Nanobody recognition of a Burkholderia CsgH-like protein

A site built from β-strands poses a mixed chemical problem: a binder must cover nonpolar surface while satisfying the polar groups it removes from water. On this CsgH-like domain-containing protein from Burkholderia, the strands and adjoining loops presented aromatic rings, amides and carboxylates close together.

Target sequence: MVGIHDLNAYFDIAASAGGVNIVPHVQAAAPVDVSYSLRITKTGGAGSASLTRSGESRLAGGEDRPLATMRLSVDSGDICKATLVLHVNGEHAEYSVDCNPQRASN

Starting nanobody: EVQLVESGGGLVQPGGSLRLSCAASGFTFSNYLMSWVRQAPGKGLEWIGRISFLGSTYYNPSLQSLVTISRDNSKNTLYLQMNSLRAEDTATYYCARHKLYTLDLDYWGQGTTVTVSS

This is the structural model for those sequences.
């Protein structure tokens, strides 16, 4: 039985012309249906914005699955936070990262 | 302390094959995405590919037919298999770890050198 601890998630965050592309990925060890919500918040000199995308996805076991693509403009001073919530079989987990690549010096 | 130690480099003839290993310690290896990166003498870094938690791989399209990345989570080891090696594959090969939940690389090994020469 697949539970939330059998899932792994990460964000593919890349700068693009005019902003950033944010793509959450999820992988499960065995086939499972997940529900997800993705929220992007941006705060900066131009004010605040919030974008939300949600849905359901049927994962194959061992598959690394992109769940959604979100695109927004960001400036170097903006605070961008991407939050993904996954639900599986009555359990949930939350994953959060900074999504402004112009602030990160990784 | 996080450590990544590559091994398996050396001199190989053109057309040969080589398998590199990366021994990981100081963190829960199975929770991390891992990458291989190389740097030819006098050139910039070239990303080879990454492997996700349970073995799904993503490769640089220009190298996809030449390399295979694998991992053994029970041995905390990352592998790079290279085939049909050419002189242009001469480089230092690095094992690198991704930060949790991102594709940013936060720890690098010291590298192992592969020389392809007659």
């Amino acid at each position: 039985m697949v539970g939330i601890h059998d899932l792994n998630a990460y964000f593919d965050i890349a700068a693009s012309a005019g902003g950033v592309n944010i793509v959450p990925h999820v992988q499960a060890a065995a086939p499972v249906d997940v529900s997800y919500s993705l929220r992007i918040t941006k705060t900066g000199g131009a004010g605040s914005a919030s974008l939300t995308r949600s849905g359901e996805s049927r994962l194959a076991g061992g598959e690394d699955r992109p769940l959604a693509t979100m695109r927004l403009s960001v400036d170097s001073g903006d605070i961008c936070k991407a939050t993904l919530v996954l639900h599986v079989n009555g359990e949930h987990a939350e994953y959060s990262v900074d999504c402004n690549p112009q602030r990160a010096s990784n | 302390e996080v450590q990544l130690v590559e091994s398996g480099g050396g001199l190989v003839q053109p057309g040969g094959s080589l398998r590199l290993s990366c021994a990981a310690s100081g963190f829960t290896f199975s929770n991390y995405l891992m990458s291989w990166v190389r740097q030819a003498p006098g050139k910039g870094l070239e990303w080879i590919g990454r492997i996700s938690f349970l073995g799904s791989t993503y490769y640089n399209p220009s190298l996809q037919s030449l390399v295979t990345i694998s991992r053994d989570n029970s041995k905390n080891t990352l592998y790079l298999q290279m085939n049909s090696l050419r002189a242009e594959d001469t480089a230092t090969y690095y094992c690198a770890r991704h930060k949790l939940y991102t594709l940013d690389l936060d720890y690098w090994g010291q590298g192992t050198t592969v020389t392809v020469s007659s």

All structures and changes in binding described here were computed, and none was measured. Residues are numbered sequentially along each chain, without an antibody numbering scheme. Each design was compared with its parent, the best design up to that point.

The first design carried S56→H and L103→P. Binder S56, in CDR2, had grazed target Q27, G62 and D64, while L103, in CDR3, lay against target Y10 and D12. Predicted affinity decreased. No reliable binding pose emerged, although proline may have restricted the CDR3 backbone unfavorably.

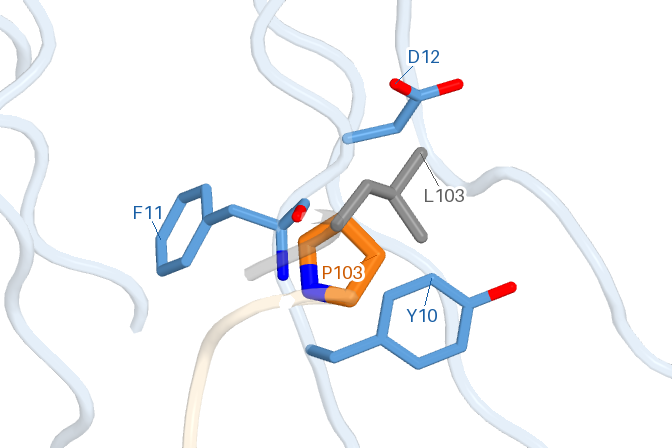
L103→P near target Y10, F11 and D12, with the old side chain gray, the new one orange and target residues blue. Only one of the repeated predictions is pictured each time, with dashes for its possible hydrogen bonds; a bond that most other predictions lack is treated as absent in the text.

F53→Y and L54→H altered CDR2, where F53 had contacted target N8 and Y10, and L54 had touched target Q27 and A29, with a backbone hydrogen bond to Q27. The pair lowered predicted affinity. The complex was uncertain, but both side chains had become more polar and were perhaps harder to bury.

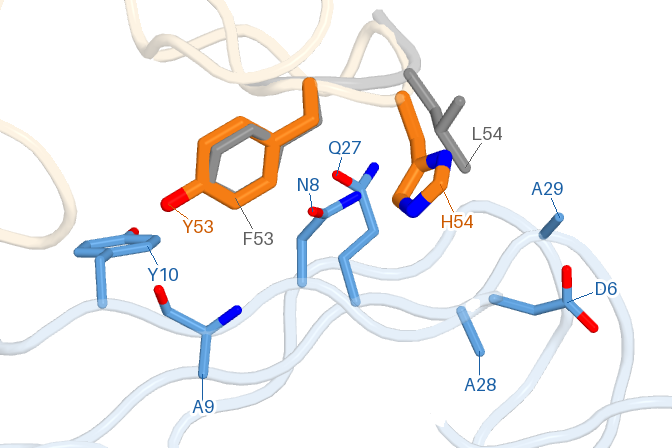
F53→Y and L54→H on the parent's pose, near target N8, Y10, Q27 and A29.

Y101→G and T102→G removed neighboring CDR3 side chains. Both had touched target V97, and Y101 also met target Y95 and formed a backbone-to-backbone hydrogen bond with target F11. Predicted affinity fell, and the binder could not be placed with confidence. Lost packing and a more flexible loop were plausible causes.

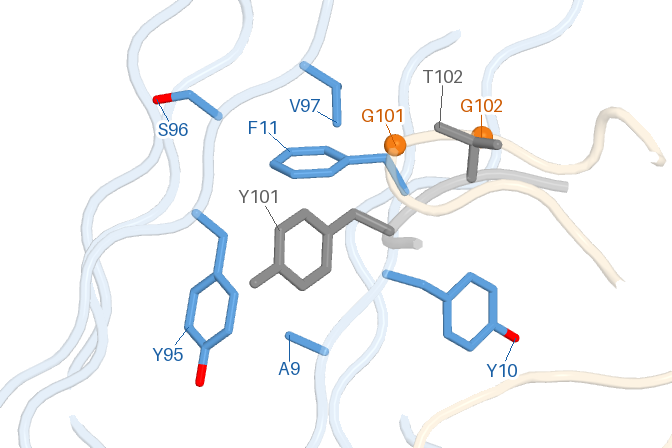
Y101→G and T102→G on the parent's pose, near target F11, Y95 and V97.

L54→H and L103→W replaced the leucine beside target Q27 and A29 and the one beside target Y10 and D12. The result was a decrease in predicted affinity. Without a dependable pose, neither histidine's polarity nor tryptophan's bulk could be singled out.

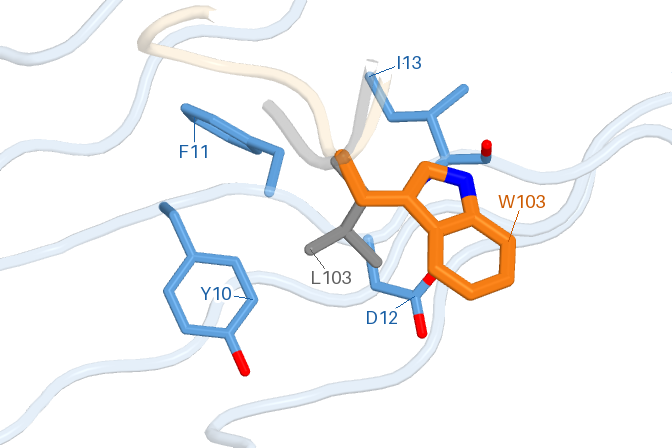
L103→W on the parent's pose, near target Y10 and D12.

Y58→K was combined with L103→T. In CDR2, Y58 had rested against target D64 and hydrogen-bonded to it, while L103 covered target Y10 and D12. Predicted affinity increased, and this design became the parent. Binder K58 and R50 both formed salt bridges with target D12. T103 kept leucine's contacts and added a backbone hydrogen bond with target F11, although binder T102 left target V97. Charge pairing, backbone pairing or both could have supplied the gain.

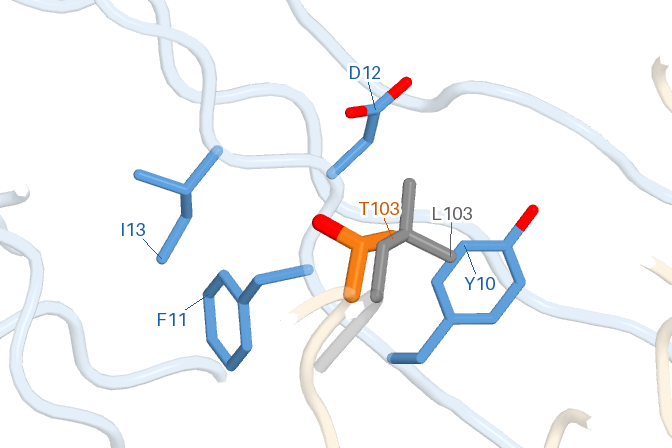
L103→T near target Y10, F11 and D12.

F53→N and Y101→L replaced the ring against target N8 and Y10 and the ring against target Y95. Predicted affinity decreased sharply. No pose was trustworthy, but giving up aromatic surface in both loops may have been costly.

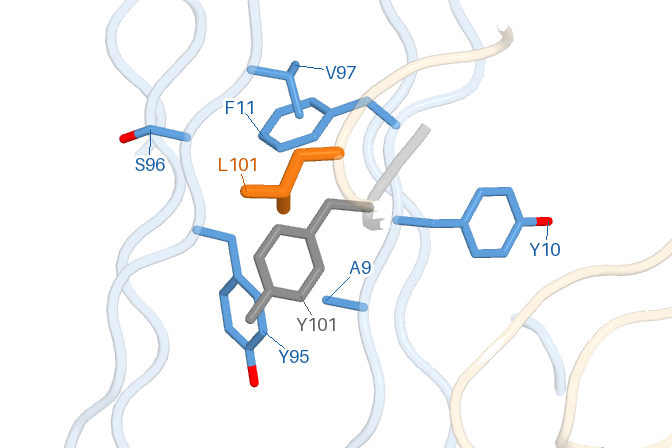
Y101→L on the parent's pose, near target F11, Y95 and V97.

The same rings were exchanged in F53→Q and Y101→I. Again the drop in predicted affinity was large and the binding mode unresolved. Branched isoleucine may have reached target Y95 poorly, though its effect could not be separated from glutamine's.

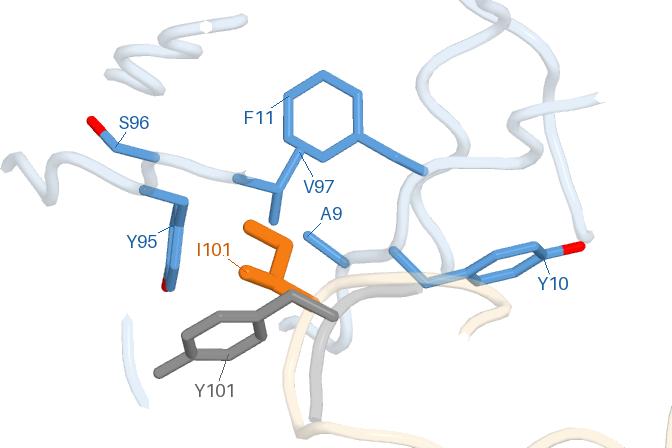
Y101→I near target F11, Y95 and V97.

L33→P and R50→P changed a CDR1 leucine touching target Y10 and the CDR2 arginine paired with target D12. Predicted affinity fell steeply, with no convincing complex. Proline lacks a backbone NH and may have disturbed the binder's own strands, besides removing these side chains.

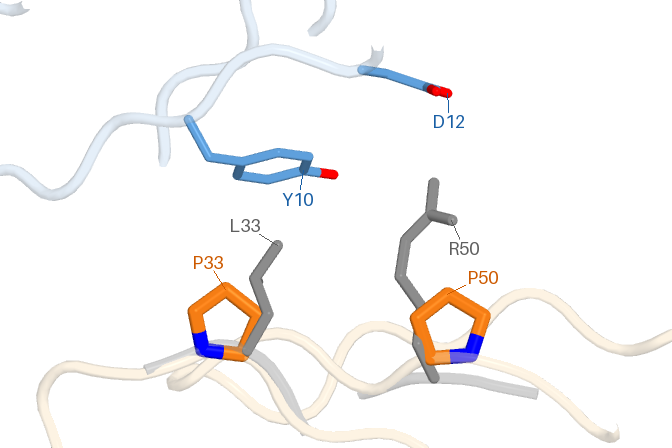
L33→P and R50→P on the parent's pose, near target Y10 and D12.

D104→N and L105→F involved CDR3 residues with no persistent target contact. This design decreased predicted affinity and left the pose uncertain. The contacts offered no explanation, though an effect on loop shape was possible.

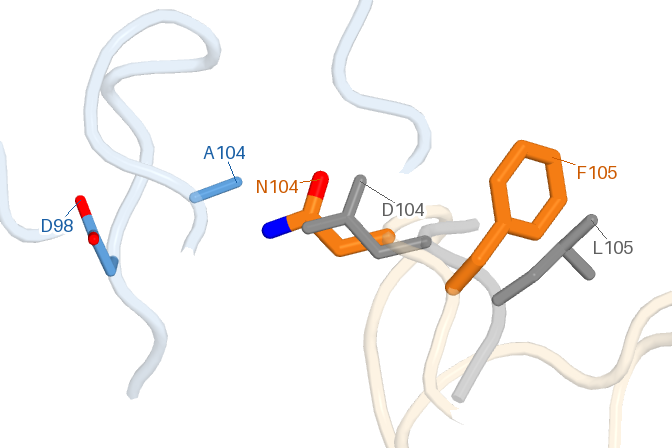
Binder D104→N and L105→F, with target D98 and A104.

L33→Y and F53→A changed residues that both bordered target Y10, with F53 also touching target N8. A large decrease in predicted affinity followed. No reliable geometry was obtained, but tyrosine might have crowded the target ring, or alanine left it exposed.

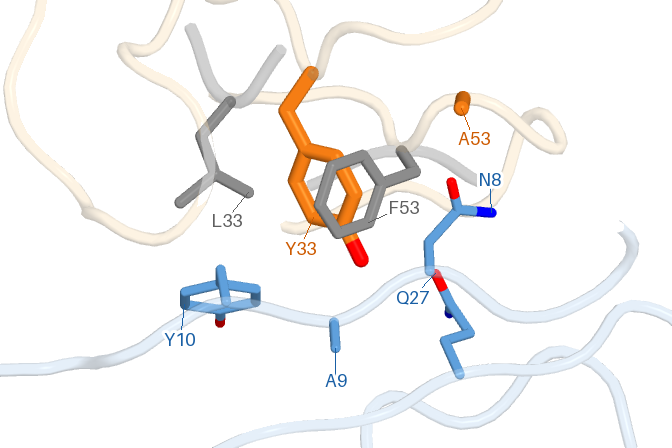
L33→Y and F53→A near target N8, Y10 and Q27.

N31→Y, at a CDR1 position without lasting target contact, accompanied F53→T, beside target N8 and Y10. Predicted affinity declined. Y31 found no steady partner, while T53 hydrogen-bonded to target N8 but no longer covered Y10. Binder L54 gained contact with target N8 while losing A29 and its hydrogen bond to Q27, and binder R50 lost its salt bridge. New packing of binder Y101 and T102 against target V97 apparently did not compensate.

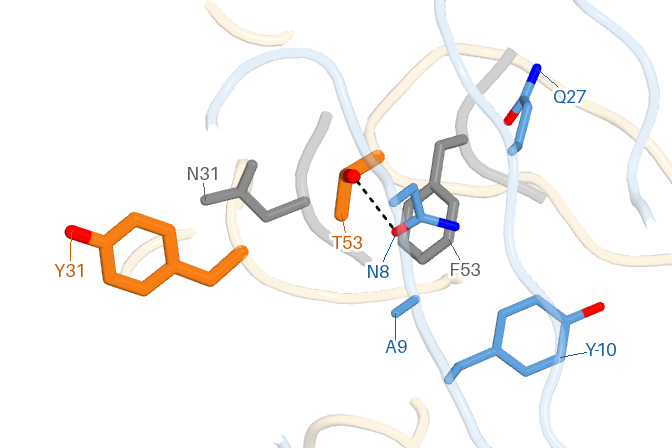
F53→T and N31→Y near target N8, Y10 and Q27.

N31→R changed that same unengaged position, together with S52→V in CDR2, where serine had hydrogen-bonded to target Q27. Predicted affinity increased greatly, and both mutations were carried forward. V52 settled against target Y10 and D64, R31 only brushed target N8, and binder K58 lost its salt bridge. Nonpolar packing by valine seemed the likelier source of the gain, although neither mutation was tested alone.

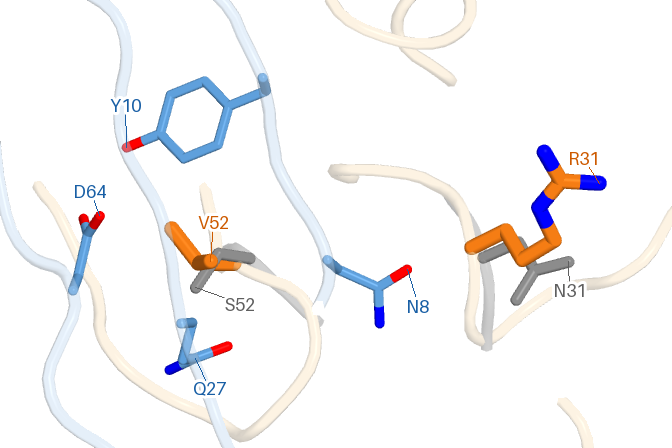
S52→V and N31→R near target N8, Y10, Q27 and D64.

G55→Y and Y101→V came next. G55, in CDR2, had lightly touched target Q27, and in this parent Y101 contacted both target Y95 and V97. Predicted affinity decreased markedly. Y55 made no stable contact, and binder K58 regained its salt bridge. V101 kept the backbone bond to target F11 and the contact with V97 but lost Y95, suggesting that valine was too short. Replacing glycine may also have strained CDR2.

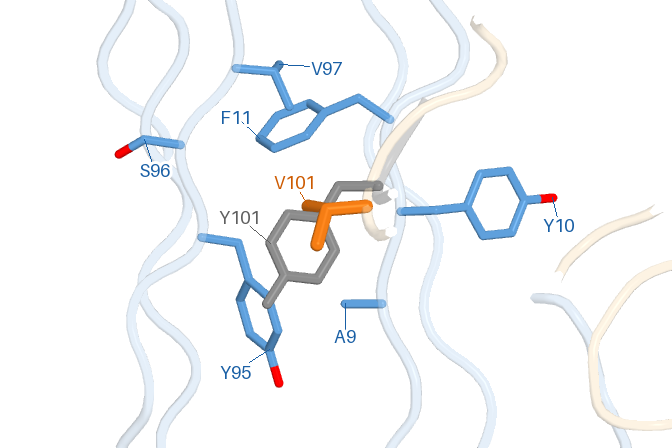
Y101→V near target F11, Y95 and V97.

L33→D and K58→R replaced the leucine against target Y10 and a lysine that now scarcely reached target D12. The decrease in predicted affinity was large. Although the pose was unresolved, a carboxylate beside an aromatic ring on an acidic surface was a plausible liability.

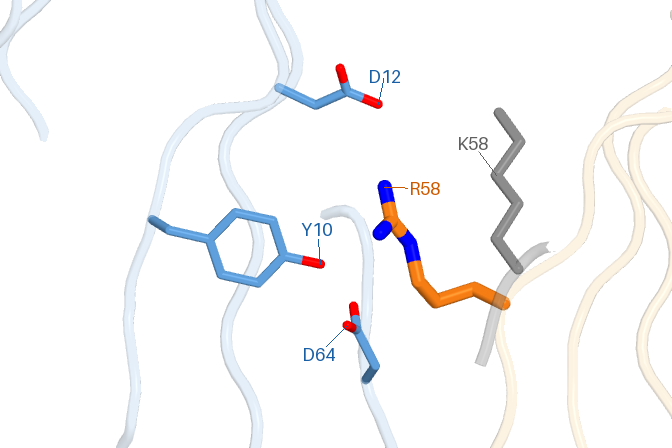
K58→R near target Y10, D12 and D64.

S30→L altered a CDR1 residue in marginal contact with target N8, and R50→H a salt-bridge partner of target D12. Predicted affinity dropped far below the parent's, with no dependable pose. Shorter and mostly neutral, histidine probably substituted poorly for arginine, though the leucine may have contributed.

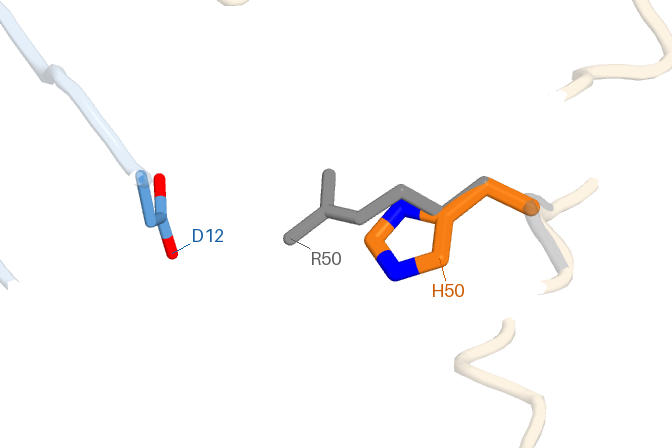
R50→H on the parent's pose, near target D12.

F53→Q was then paired with Y101→M. In this parent F53 lay along target N8, A9 and Y10, its backbone bonded to Q27, while Y101 still met target F11, Y95 and V97. Predicted affinity was essentially unchanged, and the parent was retained. Q53 touched target N8 and hydrogen-bonded to Q27 and the A9 backbone. M101 kept the bond to target F11 and contacted A9 and Y95. Binder V52 and L54 also gained contacts with target Q27 and A28, respectively. Hydrogen bonds may have offset the lost ring at 53, while flexible methionine reached where valine had not. The earlier glutamine design had differed in both its parent and its residue at 101.

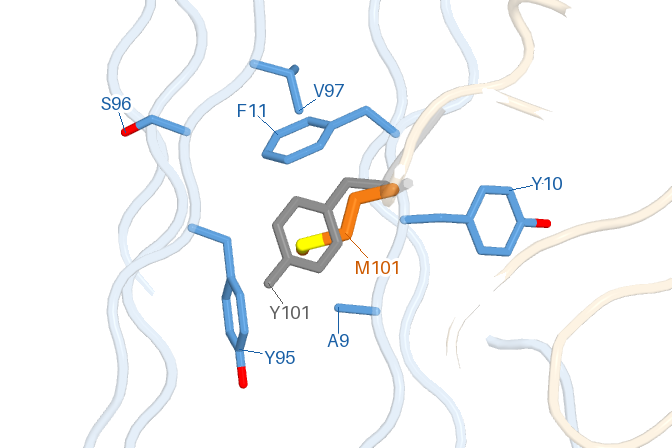
Y101→M near target A9, F11 and Y95.

L54→F was combined with T103→L. L54 had contacted target Q27 and A29, and T103 had touched target Y10 and D12 while bonding to the F11 backbone. Predicted affinity increased, and both mutations were kept. F54 spread across target D6, Q27, A28 and A29, preserving its backbone bond to Q27, and binder V52 also reached Q27. L103 retained threonine's packing but not its backbone bond, and binder R50 lost its salt bridge. Broader nonpolar coverage probably outweighed those polar losses.

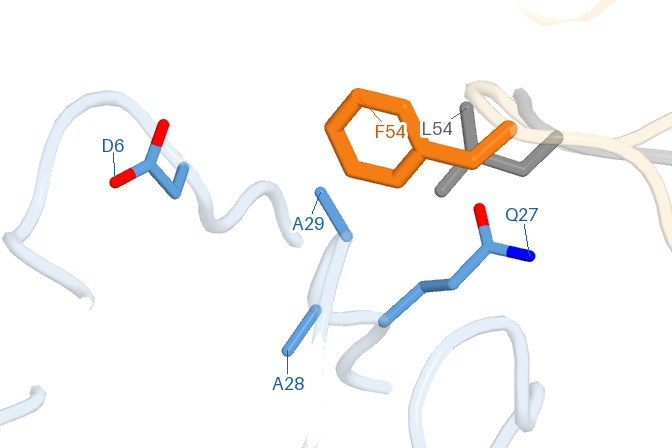
L54→F near target D6, Q27, A28 and A29.

This design was the best overall, with a confidently modelled interface and far higher predicted affinity than the start. It differed by N31→R, S52→V, L54→F and Y58→K, position 103 having returned to leucine.

Final nanobody: EVQLVESGGGLVQPGGSLRLSCAASGFTFSRYLMSWVRQAPGKGLEWIGRIVFFGSTKYNPSLQSLVTISRDNSKNTLYLQMNSLRAEDTATYYCARHKLYTLDLDYWGQGTTVTVSS

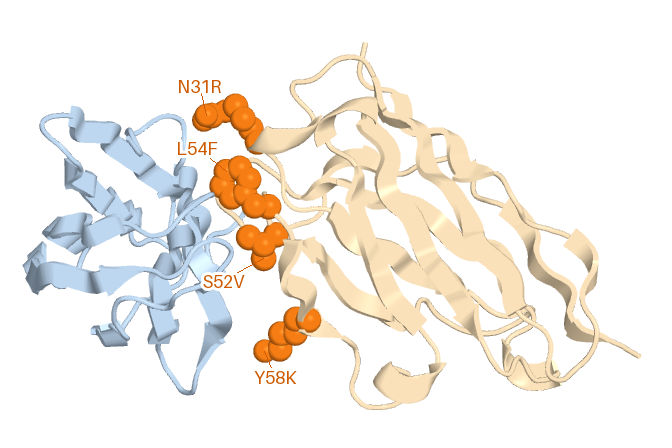
The final complex, with the target pale blue, the binder pale orange and side chains differing from the start as orange spheres.

Taken together, the predictions favored a binder that surrounded target Y10 with nonpolar side chains, here L33, V52, F53 and L103. They favored an aromatic residue at binder position 54, over target Q27 to A29, with the backbone of binder residues 53 to 55 hydrogen-bonding to Q27. Binder position 101 was best served by a residue that paired with the target F11 backbone and reached Y95, as tyrosine and methionine did, with binder T102 alongside on target V97. Glutamine at 53 and threonine at 103 were acceptable in some combinations, and salt bridges to target D12 were dispensable. Subject to the ambiguity of paired mutations, the predictions disfavored proline at contact positions, glycine or branched aliphatic residues at 101, small residues at 53, histidine at 50 or 54, and a negative charge at 33.